User: How can a helical minibinder grip a sheet where greasy side chains lie among charges and exposed backbone groups? The target is an invasion associated locus B family protein from Devosia.

Target: MSISGAWPAIAQEPAARPESPPPAPWGARCASDARAGALDCVVEQRVVVSNTGQLLTAVTVRIPPDTKAPVMMIQTPFGLHLPAGLKVAVDGTAFATLPLQTCDGGGCYAGDAVGSELLAALKRGVTLTITFQDAQQRDIAVPVSLNGFTAAYDKIQ

Starting binder: GEEEELLEELEEAFEEFAEEAEEEELSDELADRIAEALETSARRLKRNLERGNFRRARAFRRVAYRFFRLAERFEGRFDPEHLRNGRMFFRR

Predicted structure:
């Protein structure tokens, strides 16, 4: 039937179709940072509602040049139950609960260092799960595929 | 450095704005200045989180919270658009 109908749900396309792999969910990009003249490199995956394009979460990892220690930022929609924070888990193992710390026109954000255990899990795991609560304090668990994370991460280190 | 100087300037601005708000009717100019300081503080918080400067990020968060609380005291007098980002920052 329509190719567009199957592909726009790309994050959910069944792995059973071998003709071509789905696009890697993690992208690496670098841009000139006007300050300092250095490249600002980041790896990112965005998870959206397939029929509306509304953001559910965006996860980025940067490696600041002065520390060389990776930092993760997680973006969420507005309107969450803020005291619950963001639970970060890989393949069922919990690594952190992060408070939302700031908002801008794009949503709200939590950030923290990526410790060695979490980094190893991101490189070896299958699914990163970001869990937060809506305004009615119901858990919303957003799966973020780790397919392609290591390849993208290697491009920015 | 520049970040520490900005923090000092924002702290001084808060004291000035808070005193002015107690002594005078809240003007559109004061409301705009409060909103601008809140947005500046929140933007630097995000920048410092991205760079892994977590101690400095916490300092900017504290300052942003103080400006938000000041703006919240005068919610009925503020342009709703100027307060929007502040409310999203601390909404329950």
């Amino acid at each position: 039937m329509s190719i567009s109908g199957a592909w726009p749900a790309i994050a959910q396309e069944p792995a059973a179709r071998p003709e071509s792999p789905p696009p890697a969910p993690w992208g690496a990009r670098c841009a000139s940072d006007a300050r300092a003249g250095a490249l600002d490199c980041v790896v990112e995956q965005r998870v959206v509602v397939s029929n509306t394009g509304q953001l559910l979460t965006a996860v980025t990892v940067r490696i600041p040049p002065d520390t060389k220690a990776p930092v993760m930022m997680i973006q969420t929609p507005f309107g969450l139950h803020l005291p619950a924070g963001l639970k970060v888990a890989v393949d069922g193992t919990a690594f952190a609960t992060l408070p939302l710390q700031t908002c801008d026109g794009g949503g709200c954000y939590a950030g923290d260092a990526v410790g060695s255990e979490l980094l190893a899990a991101l490189k070896r795991g299958v699914t990163l799960t970001i869990t937060f609560q809506d305004a009615q304090q119901r858990d919303i668990a957003v799966p973020v595929s780790l397919n392609g994370f290591t390849a993208a991460y290697d491009k920015i280190q | 450095g520049e970040e520490e100087e900005l923090l000092e300037e924002l702290e001084e601005a808060f004291e000035e704005f808070a005193e002015e708000a107690e002594e005078e009717e809240l003007s559109d100019e004061l409301a705009d200045r409060i909103a601008e300081a809140l947005e500046t503080s929140a933007r630097r918080l995000k920048r410092n989180l991205e760079r892994g400067n977590f101690r400095r990020a916490r300092a900017f968060r504290r300052v942003a919270y103080r400006f938000f609380r000041l703006a919240e005291r005068f919610e009925g007098r503020f342009d709703p658009e100027h307060l929007r980002n502040g409310r999203m920052f601390f909404r329950r």

Expert: It has to cover nonpolar surface while giving partners to the polar groups it shields from water. However plausible, all structures and binding effects here are computed, not measured.

User: What does Gly76Arg do in the binder?

Expert: It is predicted to be neutral. Neither glycine nor arginine makes lasting contact with the target from this loop, which probably explains the indifference. The starting design remains the incumbent, the best so far and the basis for the next candidate.

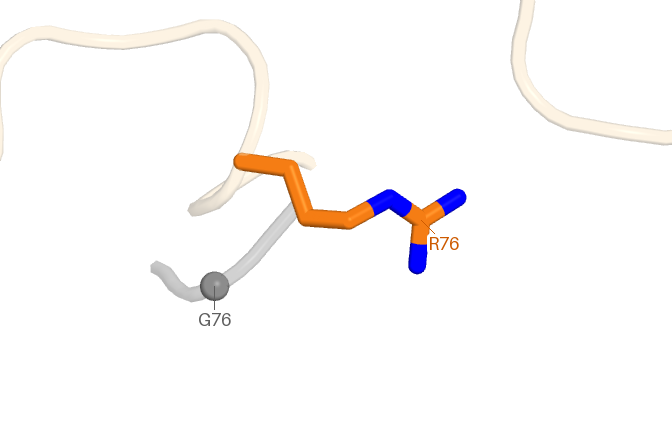
Gly76Arg, with no target residue near enough to draw; close-ups show old side chains gray, new ones orange and target residues blue. Here and below, any dashes link polar atoms that lie close in one sampled model; some don't hold up in repeat predictions, and the text doesn't count them.

User: And Glu50Met?

Expert: The modelled interaction gets much weaker. Glu50, in helix 2, lies against the target's Arg62 and Met73, whereas the methionine variant cannot be placed reliably. Methionine keeps the reach but drops the negative charge, which may be what suits a neighboring arginine.

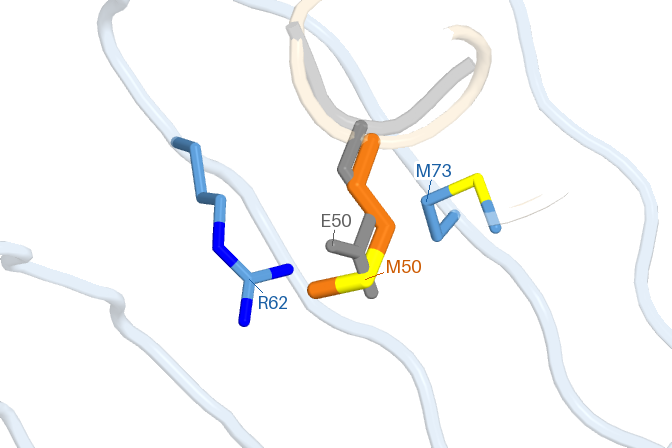
Glu50Met, laid onto the earlier pose, beside target Arg62 and Met73.

User: What about Leu49Arg, next door?

Expert: It scores far below the incumbent. Leu49 rests on the target's Met73 and Gln101, and with arginine no dependable binding mode emerges. Partly burying a long, charged side chain is a likely cost.

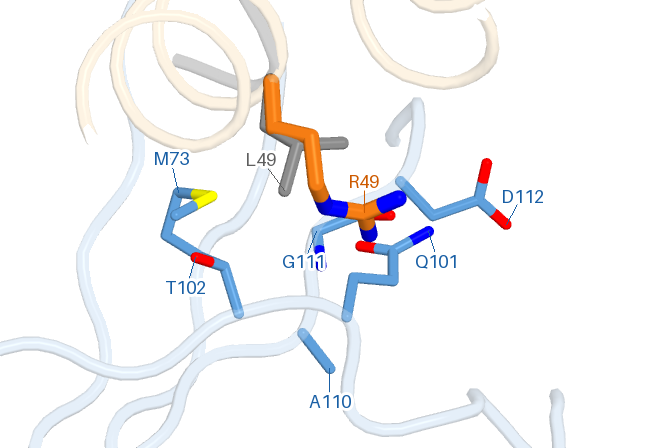
Leu49Arg, overlaid on the earlier pose, near target Met73, Gln101 and Asp112.

User: How does Lys46Val/Phe54Asn/Arg91Trp fare?

Expert: It is computed to be strongly unfavorable, with an uncertain pose. Lys46 forms a salt bridge to the target's Asp104 and touches its Thr102 and Tyr109. Phe54 covers target Val71, Asp112 and Ala113, while the binder's Arg91 has no steady partner. Losing the charge pair or the aromatic cover could hurt, but their effects cannot be separated here.

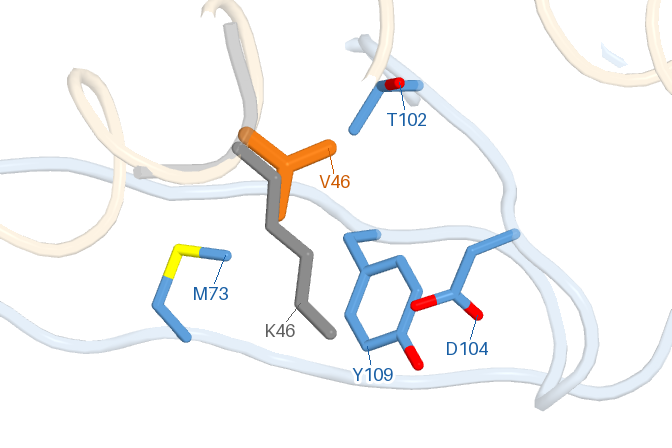
Lys46Val, laid onto the earlier pose, with target Thr102, Asp104 and Tyr109.

User: And Phe54Met alone?

Expert: That comes out far behind in the prediction. The helix 3 ring over target Val71 and Ala113 is gone, and the binder's placement becomes doubtful. Methionine is also hydrophobic, so the ring's broad, rigid shape seems to matter.

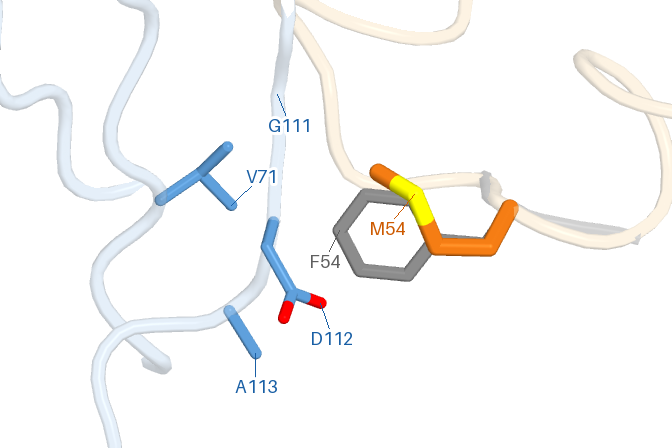
Phe54Met, overlaid on the earlier pose, by target Val71, Asp112 and Ala113.

User: What happens with Phe54Ser/Arg91Lys?

Expert: The pair is predicted to be highly deleterious, and yields no convincing complex. Small, polar serine cannot cover the patch that phenylalanine does. That is a likelier cause than the mild exchange at unengaged position 91, though neither is isolated.

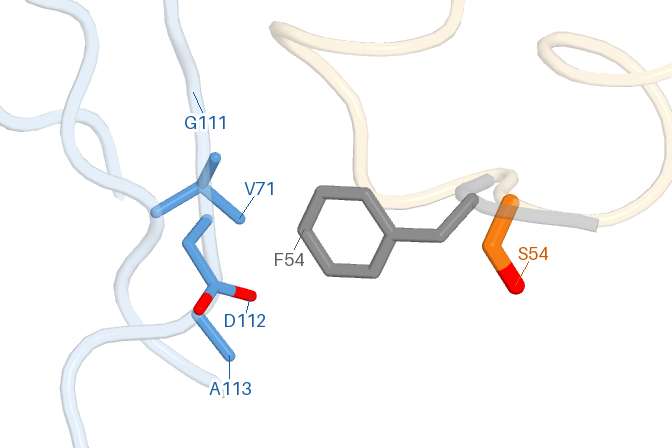
Phe54Ser with target Val71, Gly111, Asp112 and Ala113.

User: How about Leu45Phe?

Expert: The modelled interaction gets far weaker. Leu45, in helix 2, meets the target's Thr102, but the phenylalanine variant has no trustworthy pose. There may be too little room for a ring between helix and strand.

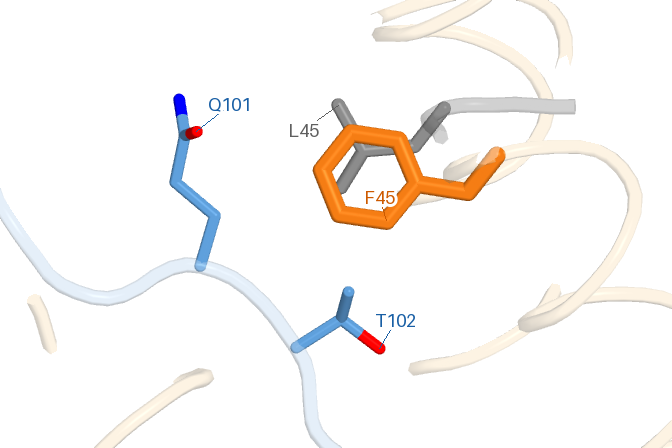
Leu45Phe beside target Gln101 and Thr102.

User: What does Ala42Met/Phe89Val give?

Expert: It comes out ahead in the prediction and becomes the incumbent. In helix 2, Ala42 only grazes the target's Thr102, whereas Met42 packs against it and forms a backbone hydrogen bond. In helix 4, Val89 keeps phenylalanine's contacts with target Gln101 and Thr102 and adds Cys103. The helices may sit better against this strand, through either substitution or both.

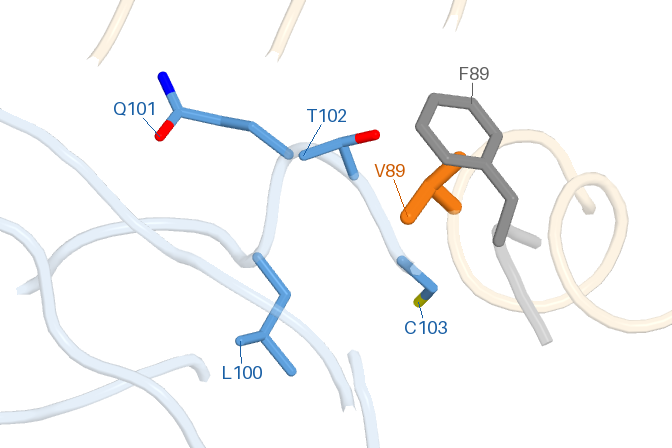
Phe89Val with target Leu100, Gln101, Thr102 and Cys103.

User: And Leu49Trp on that background?

Expert: It scores far below the incumbent. Leucine's fit against target Met73 and Gln101 gives way to an unresolved binding mode. Tryptophan and arginine differ chemically but are both larger than leucine, which suggests limited space.

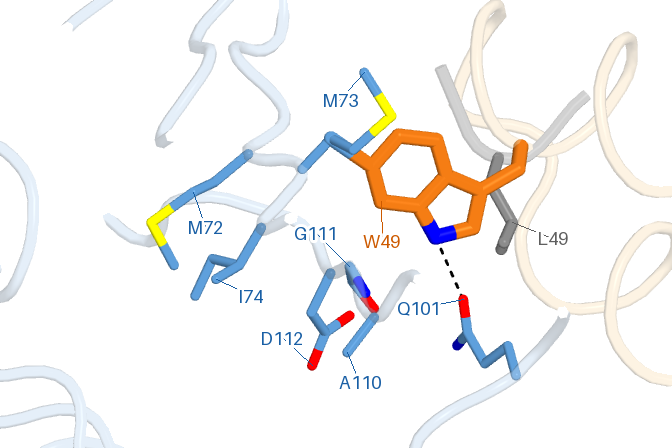
Leu49Trp near target Met73, Ile74, Gln101 and Ala110.

User: What is the effect of Met88Glu?

Expert: It is predicted to be beneficial and is carried forward. Glu88, in helix 4, retains methionine's packing against target Phe78 and Cys103 and adds a hydrogen bond to the backbone of Gly79. Its carbon stem can pack while its carboxylate accepts a bond from the loop, a plausible source of the gain. Elsewhere, binder Arg61 regains a starting hydrogen bond to the backbone of target Gln101, and binder Arg84 reaches Phe78.

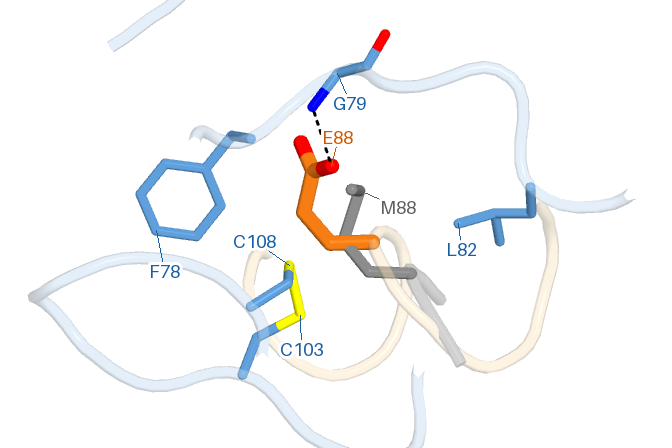
Met88Glu with target Phe78, Gly79 and Cys103.

User: What about Glu88Leu?

Expert: The modelled interaction gets weaker, so glutamate stays. Leucine still touches target Phe78 and Cys103, but its side chain cannot hydrogen bond to Gly79. This supports the idea that the polar tip adds something beyond packing.

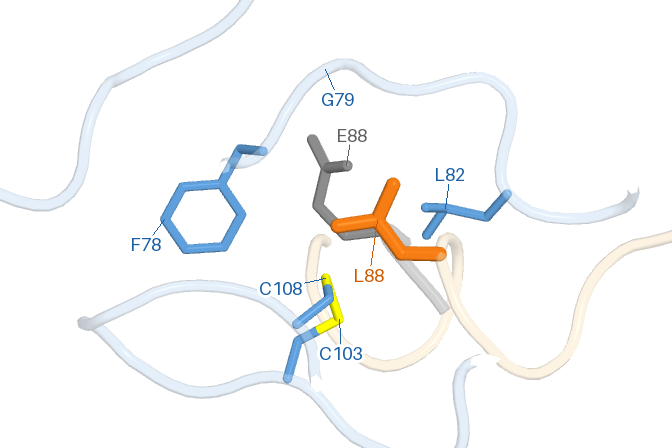
Glu88Leu beside target Phe78, Gly79 and Cys103.

User: How does Lys46Arg/Glu50Phe/Val89Phe compare?

Expert: This candidate is computed to be very unfavorable and cannot be positioned with confidence. In the incumbent, Lys46 bonds to the target's Asp104 and Tyr109, Glu50 forms a salt bridge with its Arg62, and Val89 touches its Gln101 and Thr102. The substitutions reshape one charge, remove another and restore bulk at position 89, and any of these could contribute.

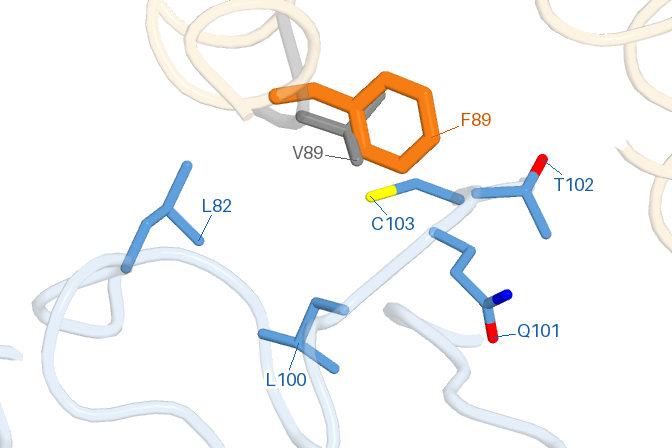
Val89Phe, laid onto the earlier pose, near target Gln101, Thr102 and Cys103.

User: And Glu50Phe/Phe54Tyr?

Expert: It comes out far behind in the prediction. Phe50 contacts target Val42, Arg62 and Met73 and makes a backbone hydrogen bond to Arg62, but the salt bridge is gone. Tyr54 preserves the ring's contacts and adds hydrogen bonds to the backbone of target Asp112 and Ala113. Meanwhile, binder Arg51 approaches the like-charged Arg62, and binder Leu49 loses Met73. The lost charge pairing may outweigh the new contacts, in line with Glu50Met, though tyrosine's own effect is unknown.

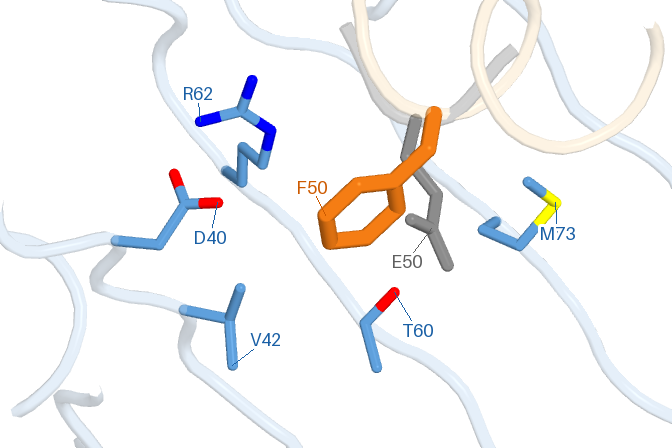
Glu50Phe with target Val42, Arg62 and Met73.

User: What does Arg92Lys do?

Expert: It scores about level with the incumbent, which stays. Neither side chain holds the target from the binder's tail. The neighboring Arg91 gains a hydrogen bond to the backbone of target Leu80 and touches Leu82, but these contacts bring no evident benefit.

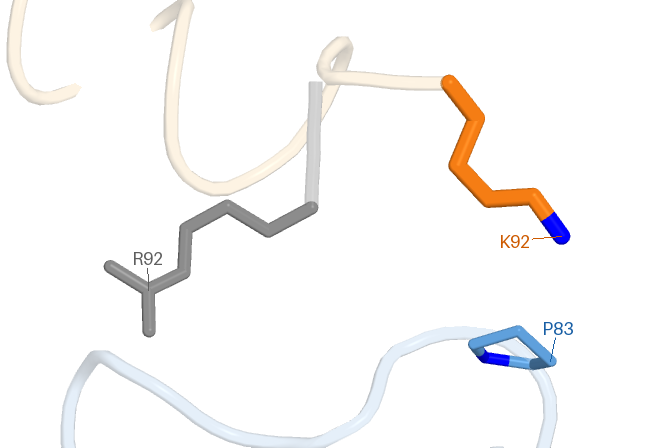
Arg92Lys near target Pro83, with the old binder laid onto the new pose.

User: How about Arg84Trp?

Expert: It is predicted to be deleterious. Both side chains lean on target Phe78 from helix 4. Binder Glu88 gains contact with target Cys108, while binder Asn85 loses target Asp104. The bulky ring may shift the helix, but the contacts give no clear explanation.

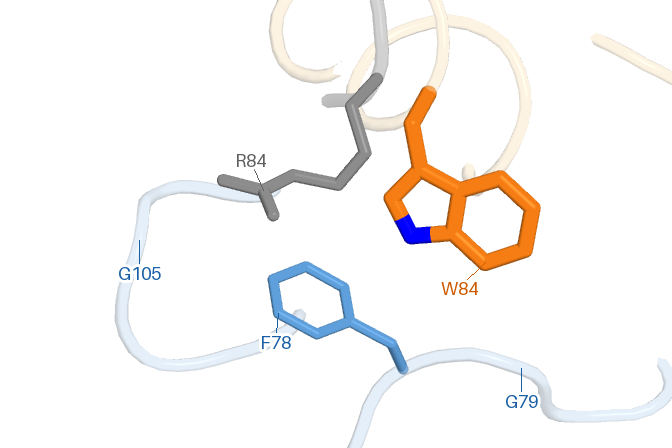
Arg84Trp with target Phe78, Gly79 and Gly105.

User: And Leu45Val/Arg61Glu/Val89Leu?

Expert: The modelled interaction gets stronger, and all three are kept. Val45 touches target Gln101 as well as Thr102. In helix 3, Glu61 packs against Gln101 and hydrogen bonds to it, replacing arginine's bond to that residue's backbone. Leu89 reaches target Cys103 in addition to Gln101 and Thr102, although binder Lys46 loses contact with Thr102. A better fit around Gln101 is plausible, but no single substitution can take the credit.

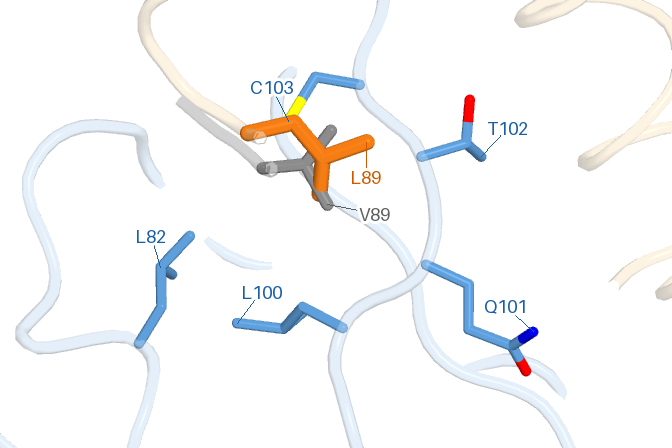
Val89Leu with target Leu100, Gln101, Thr102 and Cys103.

User: Which design is best overall?

Expert: That last candidate, which comes out far ahead of the start in the prediction and has a confidently modelled interface. It carries Ala42Met/Leu45Val/Arg61Glu/Met88Glu/Phe89Leu.

Final binder: GEEEELLEELEEAFEEFAEEAEEEELSDELADRIAEALETSMRRVKRNLERGNFRRARAFERVAYRFFRLAERFEGRFDPEHLRNGRELFRR

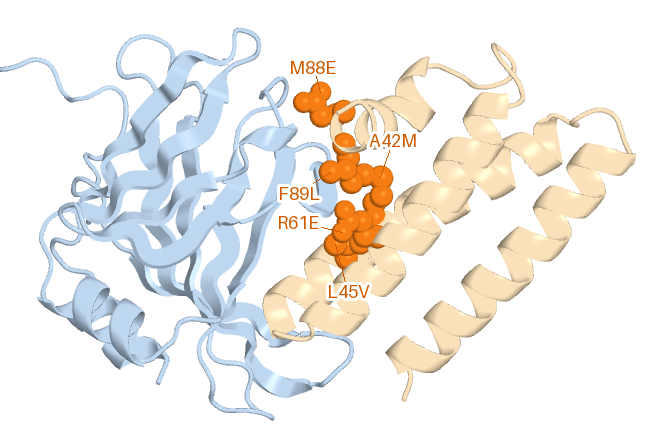
The final complex, with the target pale blue, the binder pale orange and side chains that differ from the start as orange spheres.

User: So what does this target want from a binder?

Expert: The predictions favor nonaromatic packing along the target's Gln101 to Cys103 strand, supplied together by binder Met42, Val45 and Leu89. They also favor leucine at binder position 49 against target Met73, and phenylalanine at 54 over target Val71 and Ala113. Around these, the preferred polar side chains have specific partners: binder Lys46 with target Asp104, Glu50 with Arg62, Glu61 with Gln101, and Glu88 with the Gly79 backbone. Single substitutions support the glutamates at 50 and 88, while the evidence for 46 and 61 comes only from combinations.

The predictions argue against larger side chains at binder positions 45 and 49, tryptophan at 84, removing the ring at 54, and trading the carboxylate at 50 or 88 for a hydrophobic group.